The binder, a nanobody, covers an alanine-rich helical stretch and a neighbouring threonine-rich loop on the head decoration protein from Elstera. Much of this surface offers only small side chains and exposed backbone. All complexes described here are models, and every binding outcome is predicted from them rather than measured.

Target sequence: MAKTLTQSAVALQIVHETDAKYCREEASLLRGHAYPAGLILGIVTEDGADKGKFGPHDPTATDGRAAVAAILIYRQYPDDTVPVSGPPVRVAVLRRGPASVTEGSLIRHPSIDTVAEKAAQDADLLATLGIRVLPQA

Starting nanobody: QVQLVESGGGLVQAEGSLRLSCLVSGDTSNILLLGWYRQAPGKQREFVARIMSLGVTLYADSVRGRFTISKDNSKKTLYLQMGSLQPEDTAVYYCRLINRYDYWGQGTQVTVSS

Predicted structure:
């Protein structure tokens, strides 16, 4: 019998990365969200306890996560969910290039939906983080 | 440092139009976000519109088709052309720019009378 559920990948597909120690950083996650591998992240810039934590990129957010800031490299939990409470969650993120990732391994916010919107976001990733998105799945 | 100065707000009758301007001064390299938000009395600040790379725009559903965001790079000015204004559009409108830092303007009041 075929499974009807989609399982998340264990890792972002990084095709090229000049220097992992330079391109990757340890980051703290905002709790209470789903974190599949390849999720595009924003960073909280709003003052408060969560400032500097990474969370799902949301192009409309008011807390700072409206700007792309990183891409999550590894799956954190089997169901991808970080519970609302618990100890700090620290993860590896692709923070900057020169690096290339496959489009098929990226997870975008649902509001980035059209071909034009995805292309604009890929241009933002390249221009601001130096991360090139390749058209391969 | 970046400074954002909004202008163009005011009192307008329902179905009227206004054009908001946001003058951007200072270091504008590496812009990650440039757009408009608003906050109505007693409500949380909400997204209105933004410009992405390649000239791609995003709009909140409540304003799509009525508002147009644009920019003039030579004048370093972001615009919001607001048409078919309704009383529920009454709010303080804020310009926002994110680069390494997250900047908000002081806001400009828009009041739509019925």
């Amino acid at each position: 019998m075929a499974k009807t559920l989609t399982q998340s990948a264990v890792a972002l597909q990084i095709v090229h990365e000049t220097d992992a120690k330079y391109c990757r950083e340890e980051a703290s996650l905002l709790r209470g969200h789903a974190y599949p591998a390849g999720l595009i992240l924003g960073i909280v810039t709003e003052d408060g306890a969560d400032k500097g934590k990474f969370g799902p990129h949301d192009p409309t957010a008011t807390d700072g996560r409206a700007a792309v800031a990183a891409i999550l490299i590894y799956r954190q939990y089997p169901d991808d969910t970080v519970p609302v409470s618990g100890p700090p969650v620290r993860v590896a993120v692709l923070r900057r290039g020169p690096a290339s990732v496959t489009e098929g391994s990226l997870i975008r916010h649902p509001s980035i939906d059209t071909v034009a919107e995805k292309a604009a976001q890929d241009a933002d990733l390249l221009a601001t983080l130096g991360i090139r998105v390749l058209p391969q799945a | 440092q970046v400074q954002l100065v909004e202008s163009g707000g005011g009192l307008v009758q329902a179905e009227g139009s206004l054009r908001l301007s946001c003058l951007v001064s200072g270091d504008t390299s590496n812009i990650l976000l440039l757009g408009w938000y608003r906050q109505a009395p007693g409500k949380q600040r909400e997204f209105v519109a933004r410009i992405m790379s390649l000239g791609v725009t995003l709009y909140a559903d409540s304003v799509r088709g009525r508002f147009t965001i644009s920019k003039d790079n030579s004048k370093k000015t972001l615009y919001l052309q607001m048409g078919s204004l309704q009383p529920e559009d009454t709010a303080v409108y804020y310009c926002r720019l994110i680069n390494r830092y997250d900047y908000w303007g002081q806001g400009t009041q828009v009041t739509v009378s019925s």

Numbering is sequential along each chain, with no antibody scheme applied. The binder's CDR2 lies along the target's helix from Ala116 to Asp124, while CDR1, CDR3 and part of the framework meet the loop from Pro59 to Ala67. Each mutant is built on and compared with the reference, the best design so far. Swaps are always in the binder.

L32Q changes a CDR1 leucine that rests against the target's Ala67 and Thr128. The modelled interface improves, and this mutant becomes the reference. Gln32 touches the same residues, so the contacts do not explain the gain, though a polar tip may suit a site near threonine and exposed backbone.

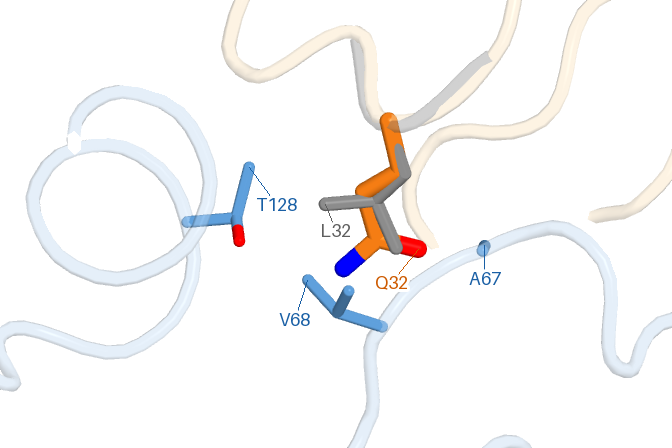
L32Q beside the target's Ala67, Val68 and Thr128, with the old side chain gray, the new one orange and target residues blue. Here and below, any dashes link polar atoms that lie close in one sampled model; the text follows the consensus of the predictions, so the two can differ.

N30Q lengthens a CDR1 asparagine that only grazes the target's Ala127. Computed binding is essentially unchanged, and Asn30 stays. The glutamine brushes Thr128 as well, but seems too peripheral to matter.

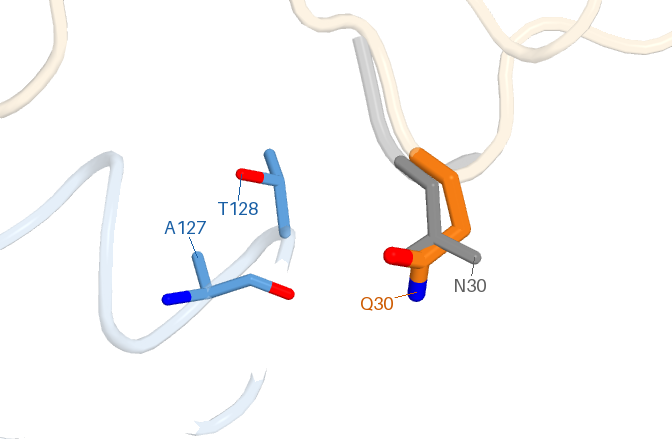
N30Q with the target's Ala127 and Thr128.

M52W/I98S replaces a CDR2 methionine lying against the target's Ile112, Ala120 and Gln121, and a CDR3 isoleucine touching Ala67. The pair is expected to reduce affinity and is dropped. Trp52 hydrogen-bonds to Asp124, but the binder's Ser53 loses its own side-chain bond there, and Ser98 makes no lasting contact. A new bond from the binder's Gln32 to the Val68 backbone does not compensate. Either crowding by tryptophan or the loss of isoleucine packing could be responsible.

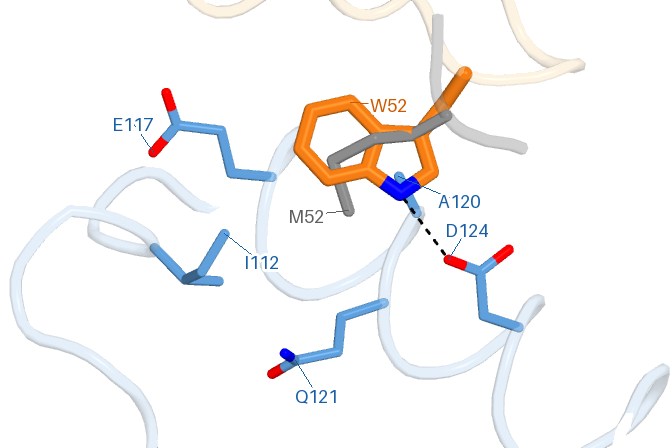
M52W with the target's Ile112, Glu117, Ala120, Gln121 and Asp124.

In L58M, the CDR2 leucine being replaced contacts the target's Pro59 and Glu117. Computed binding goes up, and Met58 joins Gln32 in the reference. Methionine keeps Pro59 and trades Glu117 for Ser111 and Ile112, suggesting that its flexible, unbranched chain reaches a better nonpolar fit. The binder's Gln32 also hydrogen-bonds to the Val68 backbone in this model and touches Val68 and Asp124.

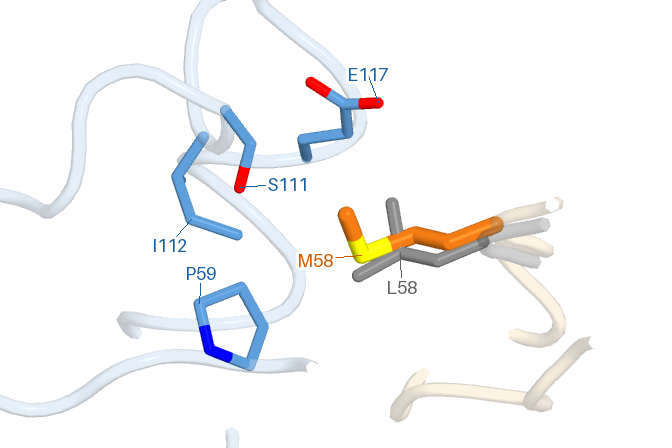
L58M with the target's Pro59, Ser111, Ile112 and Glu117.

S53G removes a CDR2 side chain that touches the target's Ala120 and hydrogen-bonds to Asp124. The modelled interface holds steady, so Ser53 is retained. Glycine bonds to Asp124 through its backbone, which may make up for the missing hydroxyl.

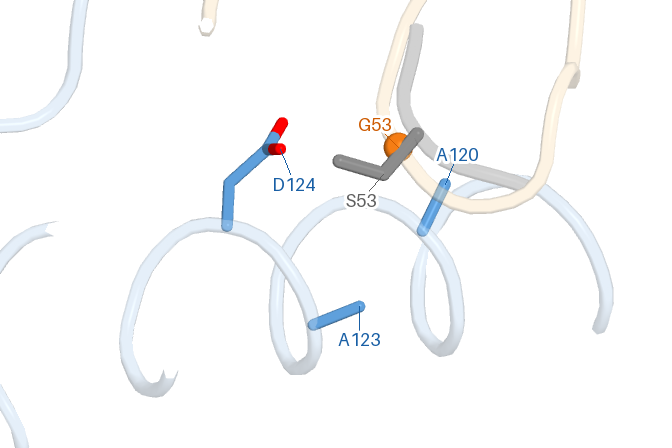
S53G with the target's Ala120, Ala123 and Asp124.

M52I puts isoleucine in place of the methionine, which in the current reference contacts the target's Ile112 and Ala120. Computed binding goes down sharply, and the swap is discarded. Ile52 reaches only Ala120, and the binder's framework Tyr37 loses its hold on Thr60. A shorter chain branched next to the backbone probably fits this space less well than pliable methionine.

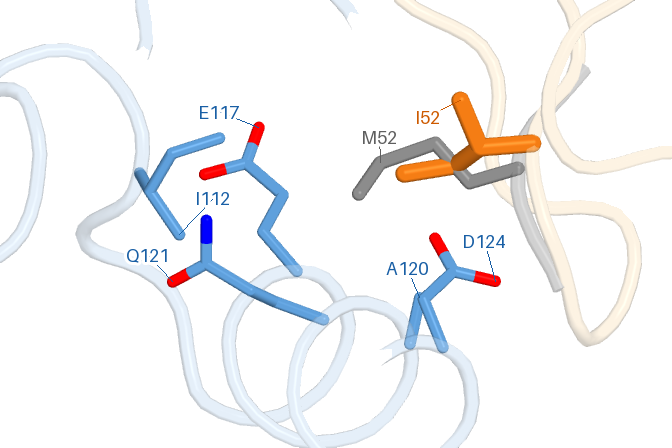
M52I with the target's Ile112, Glu117, Ala120, Gln121 and Asp124.

V56T adds polarity to a CDR2 position where valine sits against the target's Ala116, Glu117 and Ala120. No real change in affinity is expected, and Val56 remains. Threonine lets go of Ala120 but keeps the others, probably because it is so close to valine in shape.

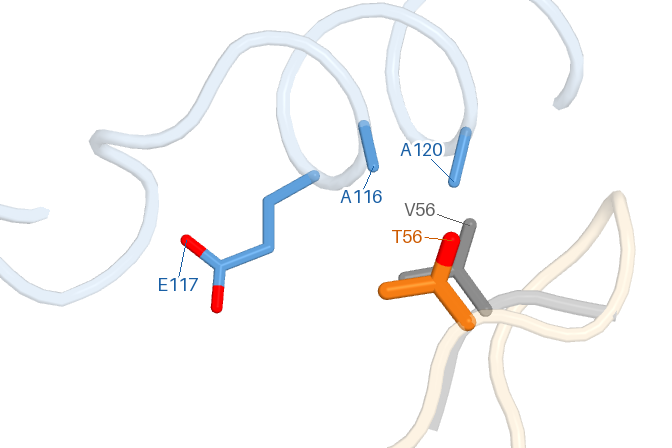
V56T with the target's Ala116, Glu117 and Ala120.

L54E places a charge where a CDR2 leucine covers the target's Ala119, Ala120 and Ala123. The modelled interface deteriorates, leaving the reference as it is. Glu54 finds no stable contact, presumably because alanine methyl groups offer a carboxylate nothing in exchange for its surrounding water.

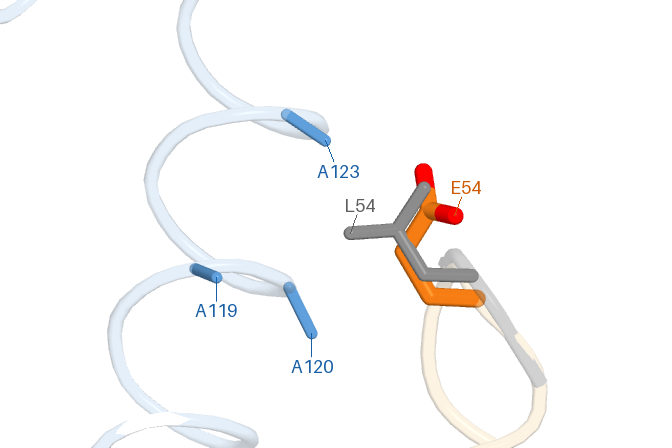
L54E with the target's Ala119, Ala120 and Ala123.

L54F/D102E changes that same leucine on the alanine patch, along with a CDR3 aspartate that touches and hydrogen-bonds to the target's Thr45. Together they are expected to reduce affinity greatly, and neither is kept. Phe54 still covers the alanines, while Glu102 keeps a hydrogen bond to Thr45 but no longer packs against it. Both side chains are larger and may fit poorly, but their effects cannot be separated.

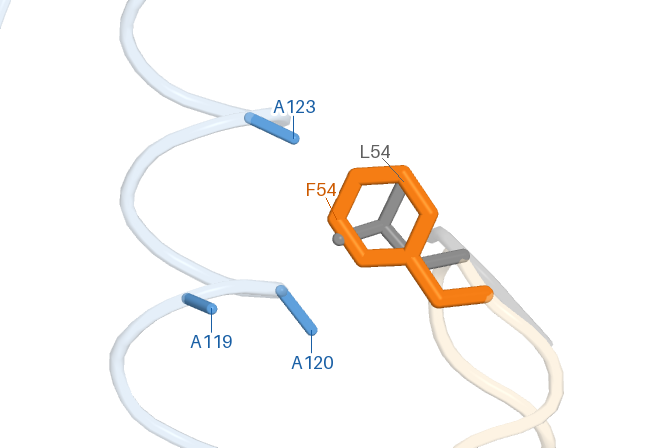
L54F with the target's Ala119, Ala120 and Ala123.

L54H brings a polar ring to leucine's place over the target's Ala119, Ala120 and Ala123. Computed binding goes down, so Leu54 stays. Histidine only skims Ala119 and Ala123. Taken with the glutamate result, this suggests that the patch prefers a nonpolar side chain.

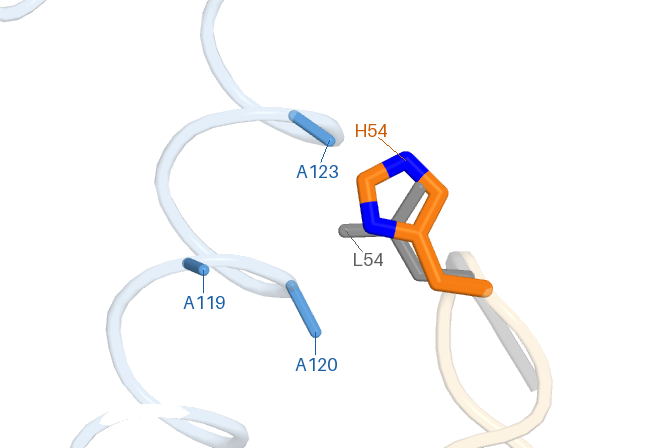
L54H with the target's Ala119, Ala120 and Ala123.

S53V exchanges the serine that touches the target's Ala120 and bonds to Asp124 for valine. The modelled interface deteriorates markedly, and the mutant is set aside. Val53 presses against Asp124 without a hydrogen bond. Since glycine is tolerated, the likely problem is nonpolar bulk against a carboxylate left without its partner.

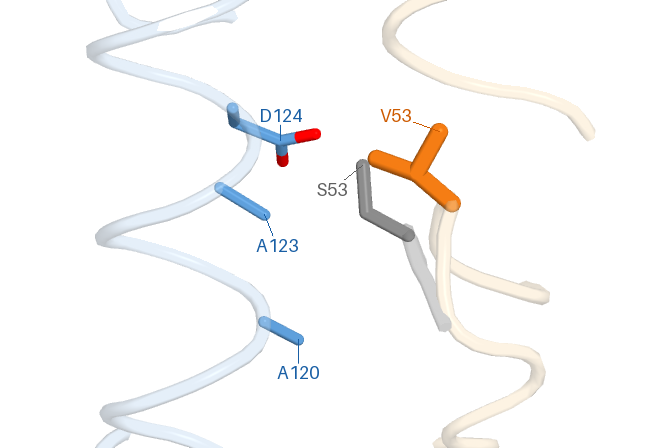
S53V with the target's Ala120, Ala123 and Asp124.

S53T/V56I adds a methyl group's worth of bulk both to the serine at the target's Ala120 and Asp124 and to the valine at Ala116, Glu117 and Ala120. Computed binding goes down steeply, and the reference stands. Thr53 still bonds to Asp124 and touches Ala123 instead of Ala120, while Ile56 keeps valine's partners. The contacts give little explanation, although either position may lack room so close to the helix.

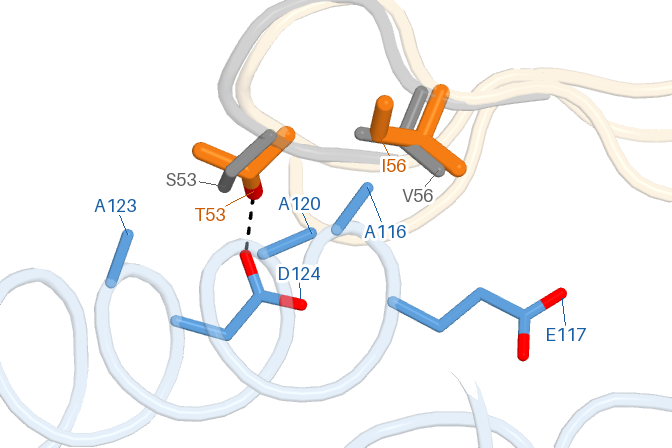
S53T/V56I with the target's Ala116, Glu117, Ala120, Ala123 and Asp124.

V56Y substitutes an aromatic ring for the valine on the target's Ala116, Glu117 and Ala120. A large reduction in affinity is expected, and Val56 is kept. Tyrosine touches the same residues, but over in CDR1, Gln32 loses Ala67 and Val68, including its backbone hydrogen bond. The ring may shift how the whole nanobody sits, which valine-sized threonine would not need to do.

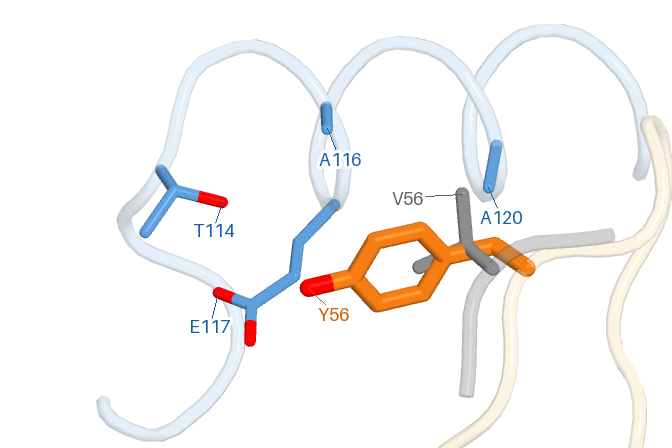
V56Y with the target's Thr114, Ala116, Glu117 and Ala120.

D102R reverses the charge of the aspartate that touches and bonds to the target's Thr45. The modelled interface deteriorates severely, so Asp102 remains. Arginine bonds to the Thr45 backbone and forms a salt bridge with Glu46, yet the binder's Tyr37 loses Thr60 and its Arg96 loses a bond to the Ala61 backbone. Accommodating the long side chain may disturb the grip on the loop more than the salt bridge repays.

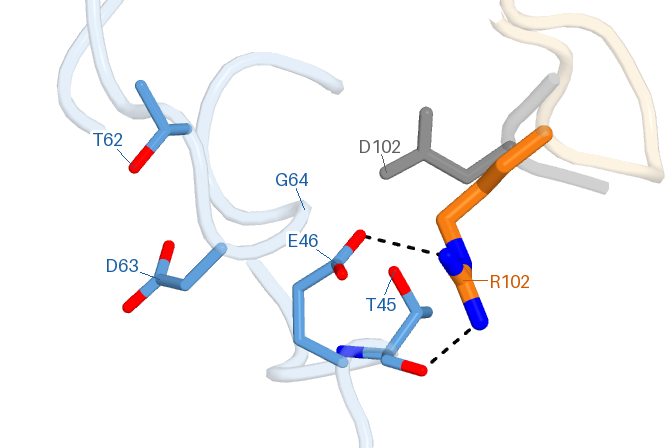
D102R with the target's Thr45, Glu46, Thr62, Asp63 and Gly64.

Q32R/N99S replaces the glutamine that contacts the target's Ala67, Val68, Asp124 and Thr128 and bonds to the Val68 backbone, plus a CDR3 asparagine with no lasting target contact. The pair is expected to enhance affinity and becomes the reference, with Met58 carried along. Arg32 keeps Ala67, Thr128 and the backbone bond, while Ser99 stays clear of the target. Elsewhere, the binder's Leu33 gains Ala66, but Tyr37 loses Thr60 and Met52 loses Ile112. Arginine may be the better hydrogen-bond donor, or serine may help shape CDR3; neither can be credited alone.

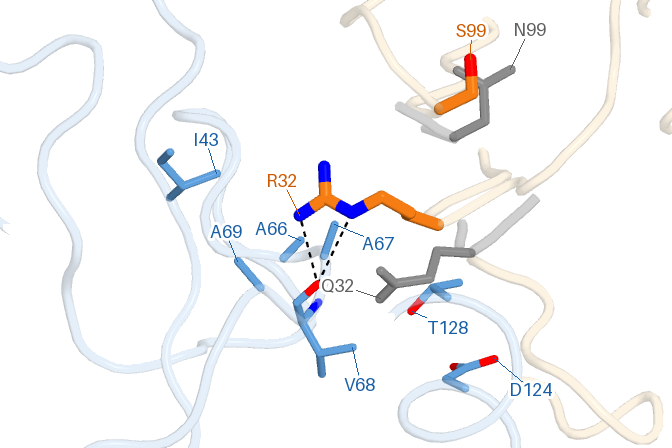
Q32R/N99S with the target's Ile43, Ala66, Ala67, Val68, Ala69, Asp124 and Thr128.

R32V shortens the arginine that lies on the target's Ala67 and Thr128 and bonds to the Val68 backbone. Computed binding goes down substantially, and Arg32 is retained. Valine preserves the packing but cannot make the hydrogen bond, and contacts regained elsewhere do not offset the change. As glutamine also outperforms leucine, this site appears to favor a long side chain with a polar end.

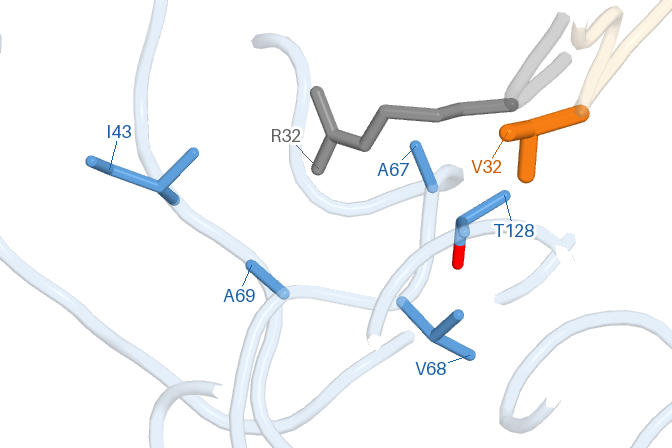
R32V with the target's Ile43, Ala67, Val68, Ala69 and Thr128.

The best design overall carries L32R/L58M/N99S relative to the start. Its computed binding is far stronger than the starting nanobody's, and its interface is modelled with confidence.

Final nanobody: QVQLVESGGGLVQAEGSLRLSCLVSGDTSNIRLLGWYRQAPGKQREFVARIMSLGVTMYADSVRGRFTISKDNSKKTLYLQMGSLQPEDTAVYYCRLISRYDYWGQGTQVTVSS

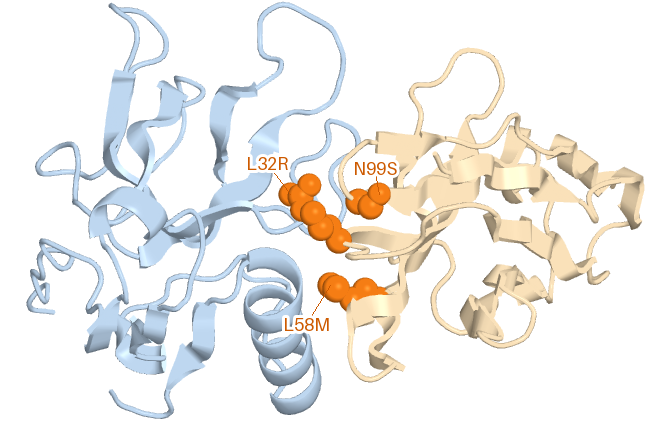
The whole final complex, with the target pale blue, the binder pale orange and side chains that differ from the start as orange spheres.

Along the target's helix, the predictions favor a close fit from modestly sized side chains. That means flexible methionine at binder position 52 over Ala120, serine or glycine at 53 to hydrogen-bond with Asp124, leucine at 54 on the alanine patch, and valine or threonine at 56. Methionine at 58 reaches across Pro59, Ser111 and Ile112.

At the target's loop, they favor hydrogen bonds to exposed backbone. Binder position 32 does best with arginine or glutamine, which can reach Val68, and Asp102 suits Thr45. The binder's Tyr37, Arg50 and Arg96 also bond to the loop backbone, while Leu33, Phe47 and Ile98 supply packing, though none of these is varied on its own.

The models argue against glutamate or histidine on the alanine patch, isoleucine at binder position 52, valine at 32 or 53, tyrosine at 56 and arginine at 102. On this target, a new salt bridge or a larger side chain is no guarantee of better predicted binding, especially when it unsettles contacts elsewhere.